# Reading a minibinder's interface with a bacterial GCN5 family acetyltransferase

The surface covered on this bacterial GCN5 family acetyltransferase was mostly loops, flanked by short stretches of helix, with a mix of aromatic, charged and proline residues. A 93-residue minibinder faced it with its second and fourth helices. All structures and binding effects here were computed, not measured, and may be mistaken.

Target: MEWRKDGFMISDERARVKIDTVAHLLAGTHWGYRRPRPVVEKLVENSFCFSLFRNNEQVGFARVVTDHTVFSWLSDLVITPELRGRGLGRWLLQCILNHPAVSGAQFVLQTRDAHHLYESFGFQRSDKFMTRPGSNPKPPGPPESVHPDTSL

Starting binder: SLEGMSSAEKNALLGNVTAKDVQDYKDYVEELFERLKEFKKDHPKLSKKQKKLIKKINKLLKQMIKAADAADIDEYDDLKDKFDVAFSRAVHA

This is the structural model for those sequences.
């Protein structure tokens, strides 16, 4: 599927994901810093991916880990910093949450300080989820924190 | 009366921001400081542009702690946006 608005385009096609661009976007974030390109490739391969373009340039990304039925986990939502504050992240999030492949599932995410933003999209805090640290050595950073903190 | 309460306590009473939220926001700033420390370790010879950006980032992070203590989430979010831009510029400089 494709969505278009004001010279921007969102695509849900994995083949459109520009791995080097996504790695670059994530490397500029505190949670994606030191994430190697092969790791980004694996994440893209195993996720339902959304890409934001301005013309032919990828300027945003998000991924959903999902069984398409009961559970969806939103991660790595990023907009290039120069384009934040224009509603692009909100638009991308709206497209994801309303997508027919994932809209019937429970959505979860992890956030440290964007609770009010996600509550405006109908997310609610829950005390039912537990976490366990992963065994793989990775550069430090918030685990999978989806943090379009403020500019969406 | 609300007069004897910190901003975080007043917001918790009003249901906007809890004391736990304030601590989580501050813990997050500490993680951002650690990310900056890792960046400096990875780049022992910083460019002039990177040095200027690092000074800006340190100032922003200190301001975020003050905003978190005041439960001023709008200011915290504004400062976080500026941090994200500055950090991205430093990484890609």
């Amino acid at each position: 599927m494709e969505w278009r608005k004001d010279g921007f385009m969102i695509s849900d096609e994995r083949a459109r994901v520009k791995i080097d661009t996504v790695a670059h976007l994530l490397a500029g974030t505190h949670w994606g810093y030191r994430r190697p390109r092969p790791v980004v490739e694996k994440l893209v391969e195993n996720s339902f991916c959304f890409s934001l373009f301005r013309n032919n340039e990828q300027v945003g990304f998000a991924r959903v880990v999902t069984d398409h039925t009961v559970f969806s986990w939103l991660s790595d939502l990023v907009i290039t910093p120069e384009l934040r504050g224009r509603g692009l992240g909100r638009w991308l999030l709206q497209c994801i949450l309303n997508h027919p492949a994932v809209s019937g599932a429970q959505f979860v995410l992890q956030t440290r300080d964007a609770h009010h933003l996600y509550e405006s999209f109908g997310f609610q805090r829950s005390d039912k989820f537990m976490t366990r640290p992963g065994s793989n050595p990775k550069p430090p950073g918030p685990p999978e924190s989806v943090h379009p903190d403020t500019s969406l | 009366s609300l007069e004897g309460m910190s901003s975080a306590e007043k917001n918790a009473l009003l249901g906007n921001v809890t004391a736990k939220d304030v601590q989580d926001y501050k813990d997050y700033v500490e993680e951002l400081f650690e990310r900056l420390k890792e960046f400096k370790k990875d780049h022992p010879k910083l460019s002039k542009k990177q040095k200027k950006l690092i000074k800006k980032i340190n100032k922003l992070l200190k301001q975020m702690i003050k905003a978190a203590d005041a439960a001023d989430i709008d200011e915290y979010d504004d400062l976080k946006d500026k941090f994200d831009v500055a950090f991205s510029r430093a990484v890609h400089a």

Each design was made from, and compared with, the best one so far, called the current lead.

## Tyr25→Gln

In binder helix 2, Tyr25 rested against target Asp113. With glutamine, computed binding was essentially unchanged, and the starting design remained the current lead. The binder shifted and Gln25 found no lasting partner, suggesting that this contact mattered little.

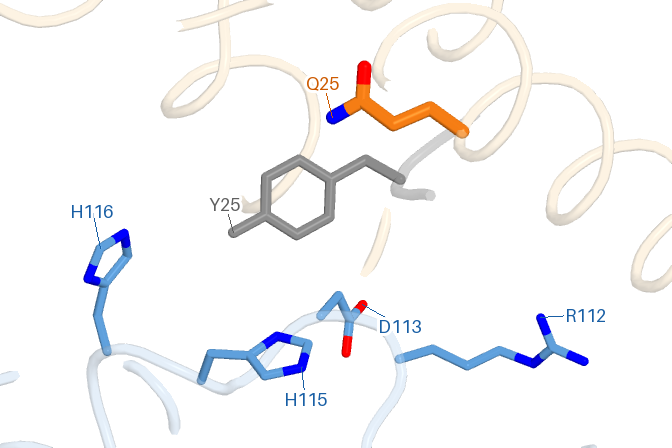
Tyr25→Gln near target Arg112 and Asp113, with the old side chain gray, the new one orange and target residues blue. These views use one predicted model apiece and draw its polar contacts as dashes; the description keeps to bonds found in a majority of the models.

## Tyr28→Phe

Tyr28, in helix 2, hydrogen-bonded to target His30 and lay against His30, Arg112 and Asp113. Phenylalanine brought a predicted gain and gave a new lead. The pose shifted, and the ring kept all three neighbors without the hydrogen bond. Perhaps the hydroxyl had cost more to strip of water than its bond repaid.

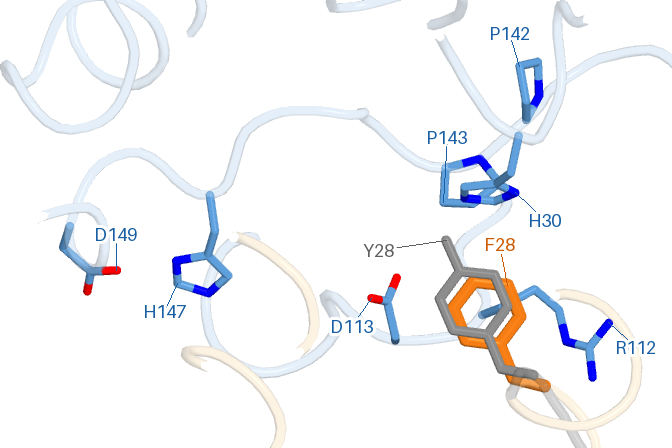
Tyr28→Phe beside target His30, Arg112 and Asp113.

## Asp77→Asn

Asp77, in helix 4, only grazed target Asp113, His147 and Thr150. Asparagine made no appreciable difference in silico and was not kept. The binder moved and Asn77 held no contact, so the charge seemed dispensable here.

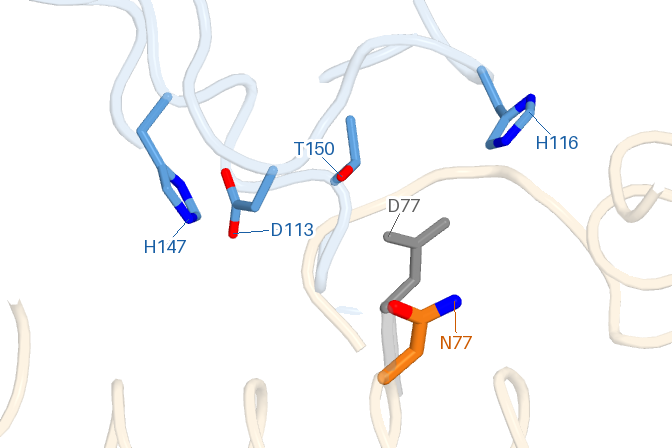
Asp77→Asn near target Asp113, His147 and Thr150.

## Lys80→Gly

Lys80 formed a salt bridge from helix 4 to target Asp113. The calculation strongly disfavored glycine, and no reliable pose emerged. Glycine both removes the charge and tends to loosen helices, and either effect could have contributed.

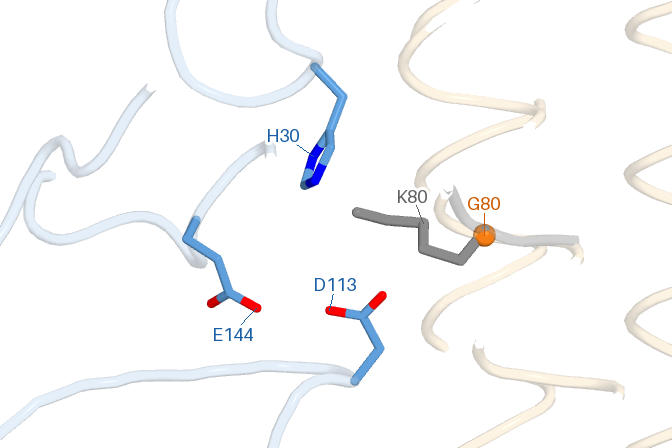
Lys80→Gly, overlaid on the lead's pose, near target His30, Asp113 and Glu144.

## Phe28→Glu

The lead's Phe28 sat against target His30, Arg112 and Asp113. Glutamate caused a large predicted loss, leaving the binder's placement uncertain. Since both tyrosine and phenylalanine had been accommodated, the site probably needed a broad ring, and an acid may also have been repelled by Asp113.

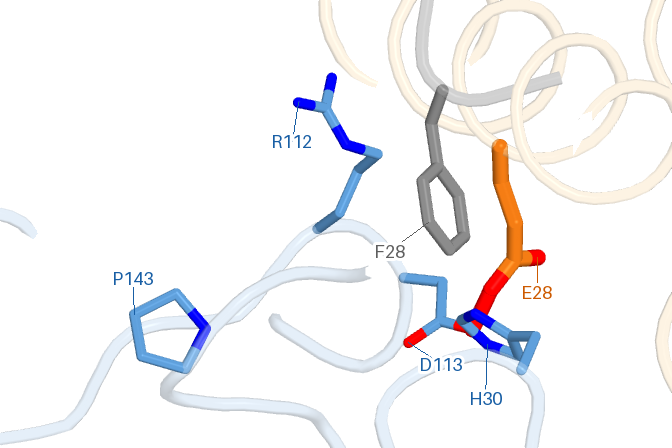
Phe28→Glu beside target His30, Arg112 and Asp113.

## Leu32→Val

One helical turn along, Leu32 also touched target His30. The valine design was predicted to bind much worse and could not be placed with confidence. Valine is shorter and branches next to the backbone, so it may have fallen short of the histidine while suiting the helix less well.

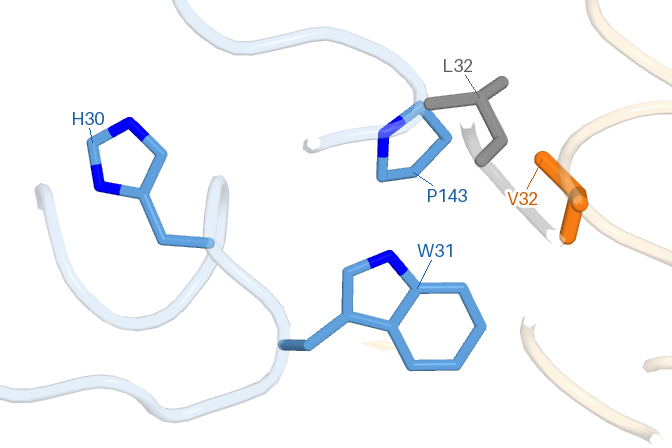
Leu32→Val near target His30 and Trp31.

## Ile73→His

Ile73, in helix 4, had no consistent contact with the target. Histidine performed about equally in silico, and the lead stayed. His73 found no partner either, as might be expected at the interface's margin.

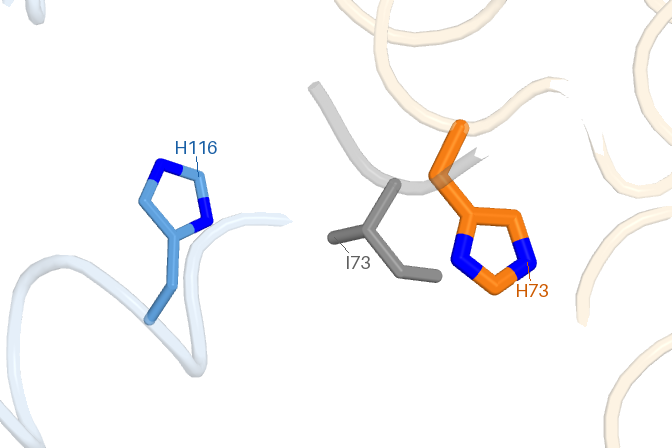
Ile73→His near target His116.

## Phe87→Gln

From helix 4, Phe87 covered target Gly28, Thr29 and Tyr33. Computed binding fell sharply with glutamine, and no dependable complex was modelled. A flexible polar amide was probably a poor substitute for a flat hydrophobic face against this patch.

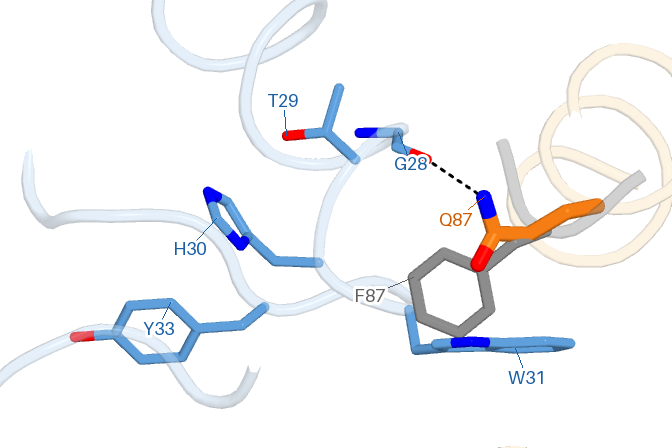
Phe87→Gln beside target Gly28, Thr29 and Tyr33.

## Asp21→Trp

In the current lead, Asp21 of helix 2 only brushed target Arg125. The calculation was indifferent to tryptophan, which was not adopted. The large ring made no sustained contact, so its bulk apparently added nothing.

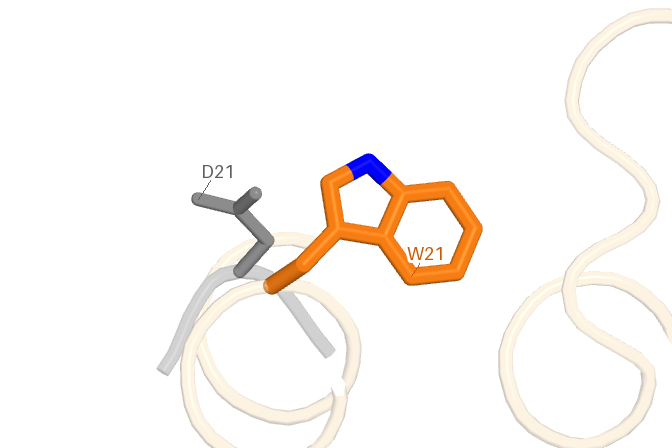
Asp21→Trp, with the old binder overlaid on the new pose and no target residue close enough to draw.

## Asp42→Glu

Asp42, in helix 2, hydrogen-bonded to target Tyr33 and formed a salt bridge with Arg34. Glutamate underperformed badly in silico, yielding no trustworthy pose. The charge was the same, which suggests that one extra methylene put the carboxylate out of position for its partners.

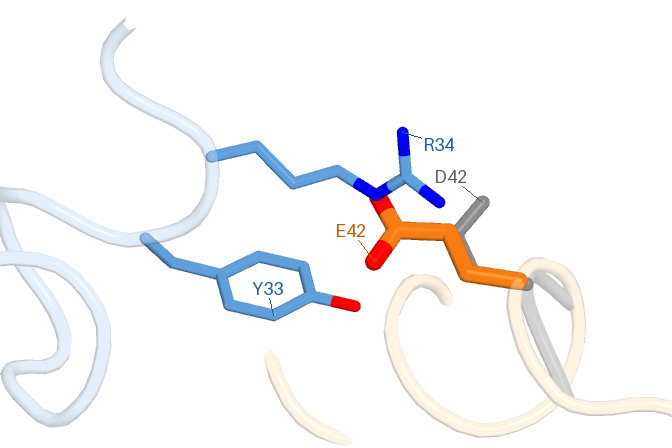
Asp42→Glu, overlaid on the lead's pose, beside target Tyr33 and Arg34.

## Ser7→Lys and Glu30→Arg

Neither the binder's Ser7, in helix 1, nor its Glu30, in helix 2, held a contact with the target. Together the mutations were predicted to bind better, and this design became the current lead. Neither new side chain engaged the target, so contacts did not explain the gain. Added positive charge may have helped indirectly, but neither mutation could be credited alone.

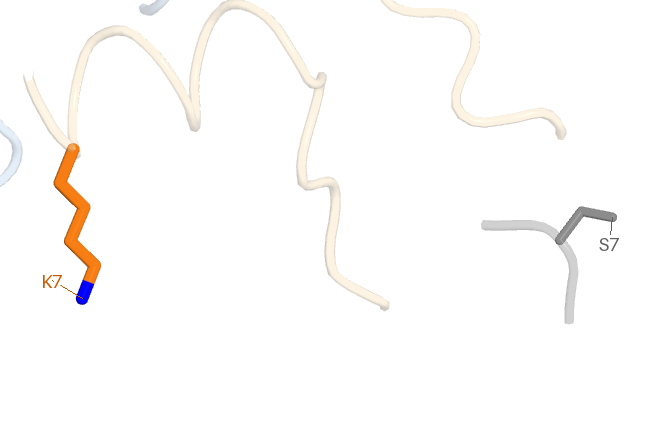
Ser7→Lys, with the old binder overlaid on the new pose and no target residue close enough to draw.

## Ile73→Asn

In this lead, Ile73 lightly touched target His116. Asparagine produced a predicted loss, and isoleucine stayed. That faint contact disappeared, but histidine had lacked it too without penalty in the earlier lead. Asparagine's weak preference for helices was one possible explanation.

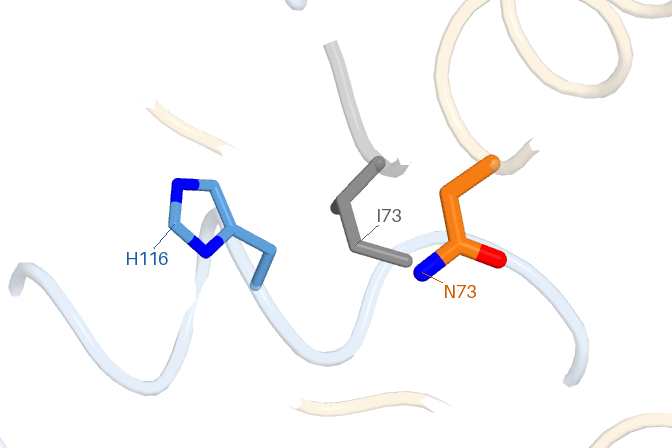
Ile73→Asn near target His116.

## Asp21→Glu and Glu31→Leu

Asp21 now had no regular partner, while Glu31, also in helix 2, formed a salt bridge with target Arg112. Computed binding went down, and the pair was dropped. In a shifted pose, Glu21 paired with target Arg125 and Leu31 touched Pro142, but the bridge from position 31 was gone and binder Asp81 lay near the like-charged target Asp149. Those costs may have outweighed the new contacts, though the mutations' separate effects were unknown.

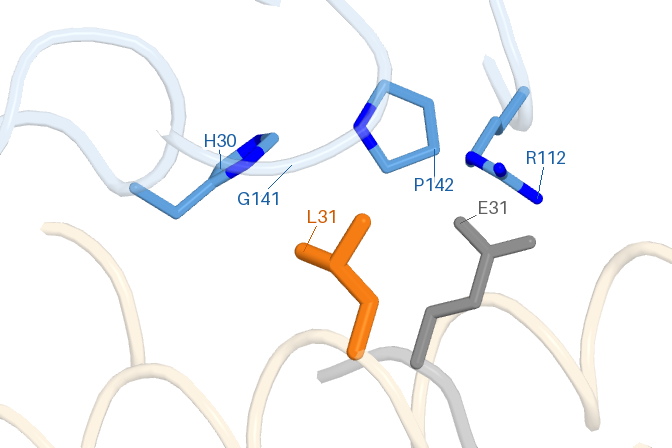
Glu31→Leu near target Arg112 and Pro142.

## Asp42→Thr and Phe83→Tyr

Asp42 engaged target Tyr33 and Arg34, whereas Phe83, in helix 4, just reached target His30. This combination was heavily disfavored by the calculation and gave no convincing pose. Threonine cannot form the salt bridge, which fitted the idea that position 42 needed a precisely placed acid, but Tyr83 may have shared the blame.

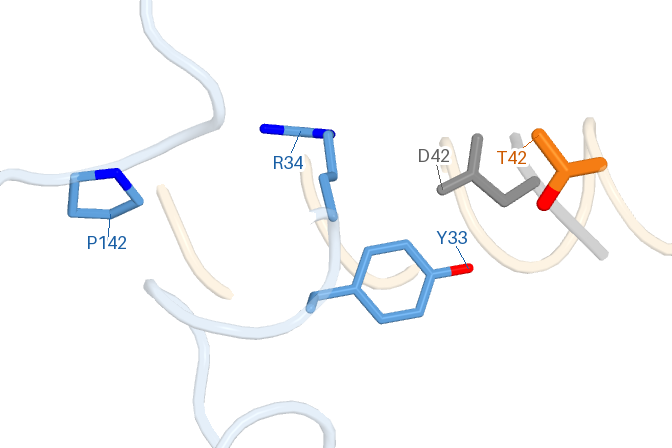
Asp42→Thr near target Tyr33 and Arg34.

## Phe39→Leu and Val91→Gln

Phe39 in helix 2 and Val91 in helix 4 both pressed on target Tyr33, and Val91 also met Ala27. The result was a large predicted loss, with no secure placement of the binder. Shrinking one side chain and making the other polar plausibly disrupted the hydrophobic surroundings of Tyr33, although either change might have sufficed.

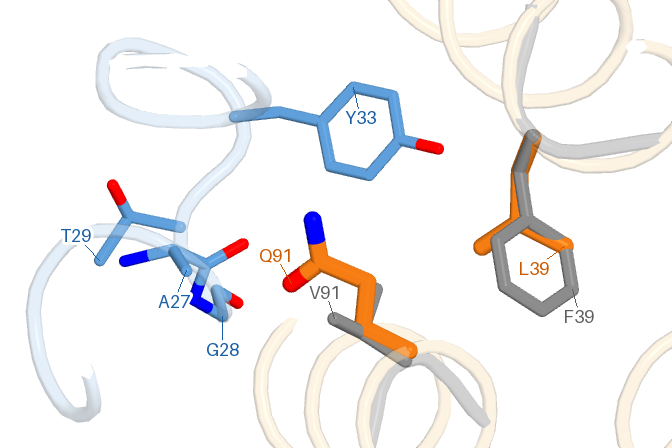
Phe39→Leu and Val91→Gln, overlaid on the lead's pose, near target Ala27 and Tyr33.

## Phe87→Ile

Phe87 still spanned target Gly28, Thr29 and Tyr33. Isoleucine was predicted to bind far worse, and its pose was unresolved. Taken with the glutamine result, this implied that hydrophobicity was not enough and that the ring's size and flatness mattered.

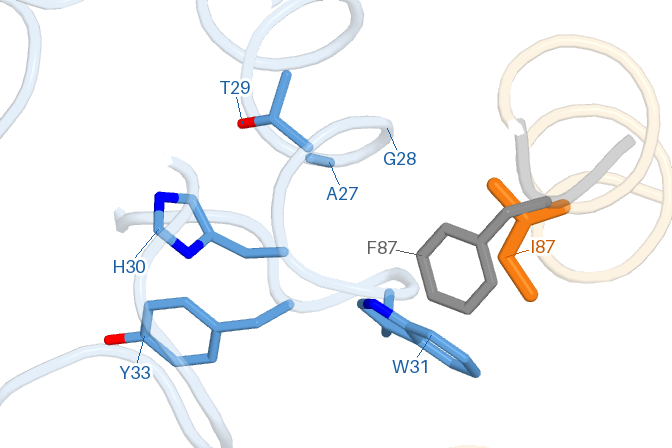
Phe87→Ile beside target Gly28, Thr29 and Tyr33.

## Arg35→Leu

Arg35, in helix 2, lay against target His30 and hydrogen-bonded to its backbone. Leucine outperformed it by a wide margin in silico, making this design the current lead. In a shifted pose, Leu35 nestled among target His30, Tyr33, Pro140, Gly141 and Pro142. Binder Phe28 picked up Pro142 and Ser145, and Tyr25 regained Asp113.

A compact hydrophobic side chain probably let the proline-rich loop settle against the binder. The predicted gain came despite losing some contacts, including the salt bridge between binder Lys80 and target Asp113, so that bridge was apparently not essential.

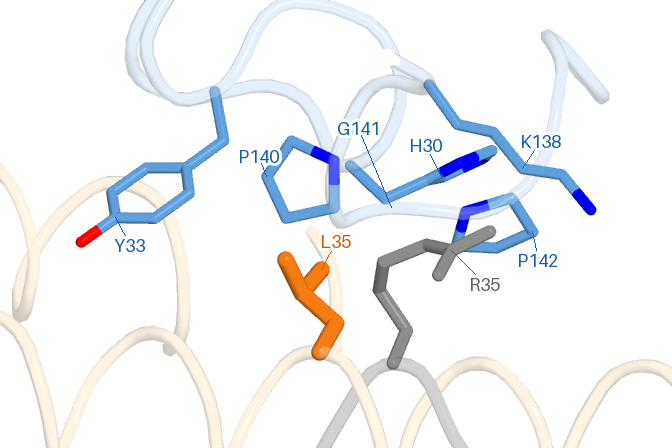
Arg35→Leu among target His30, Tyr33, Pro140, Gly141 and Pro142.

## Leu35→Ile

Leu35 linked target His30 and Tyr33 to the loop from Pro140 to Pro142. With isoleucine, computed binding dropped steeply, and leucine was retained. Ile35 reached only His30 and Gly141. Binder Tyr25, Phe28 and Leu32 also lost contacts, and Asp81 approached target Asp149. Because the two side chains are isomers, the likely cause was shape: isoleucine branches closer to the backbone and seemed to fill the space poorly.

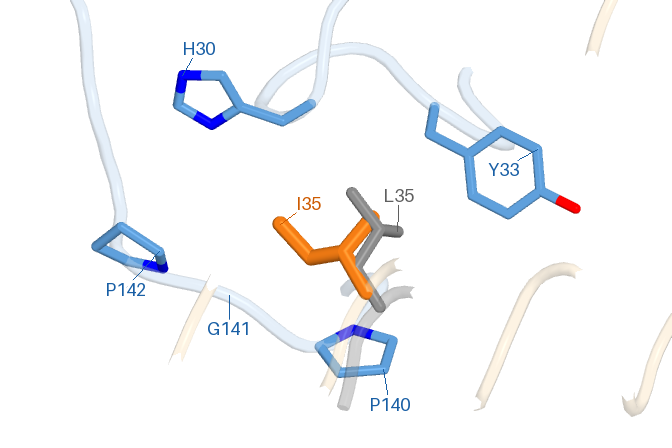
Leu35→Ile among target His30, Tyr33, Pro140, Gly141 and Pro142.

## The resulting binder

The best design carried Ser7→Lys, Tyr28→Phe, Glu30→Arg and Arg35→Leu. It was predicted to bind far better than the starting design, with a confidently modelled interface.

Final binder: SLEGMSKAEKNALLGNVTAKDVQDYKDFVRELFELLKEFKKDHPKLSKKQKKLIKKINKLLKQMIKAADAADIDEYDDLKDKFDVAFSRAVHA

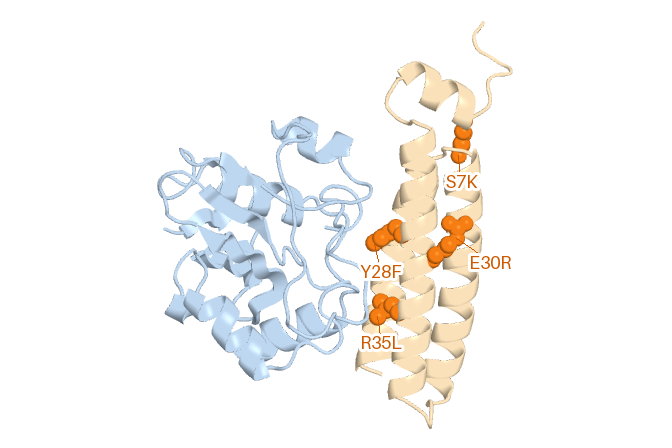
The final complex, with the target pale blue, the binder pale orange and side chains that differ from the start as orange spheres.

## What this target wants

The predictions favored well-fitted hydrophobic packing around target His30, Tyr33 and the proline-rich loop. On the binder, that meant phenylalanine at 28 and 87 and leucine at 32 and 35. Phe39 and Val91 also appeared worth keeping, although they were changed only together.

Among polar contacts, the calculations favored the short acid Asp42 against target Tyr33 and Arg34 and, less certainly, Glu31 against target Arg112. Binder positions 21, 25 and 77 tolerated the single mutations tried, while Lys7 and Arg30 helped as a pair without steady target contacts.

The predictions disfavored an acid at 28, a longer acid at 42, glycine at 80, asparagine at 73, glutamine at 87, and the β-branched replacements tried at 32, 35 and 87. At the heart of this interface, even chemically similar side chains were poor substitutes when their shape differed.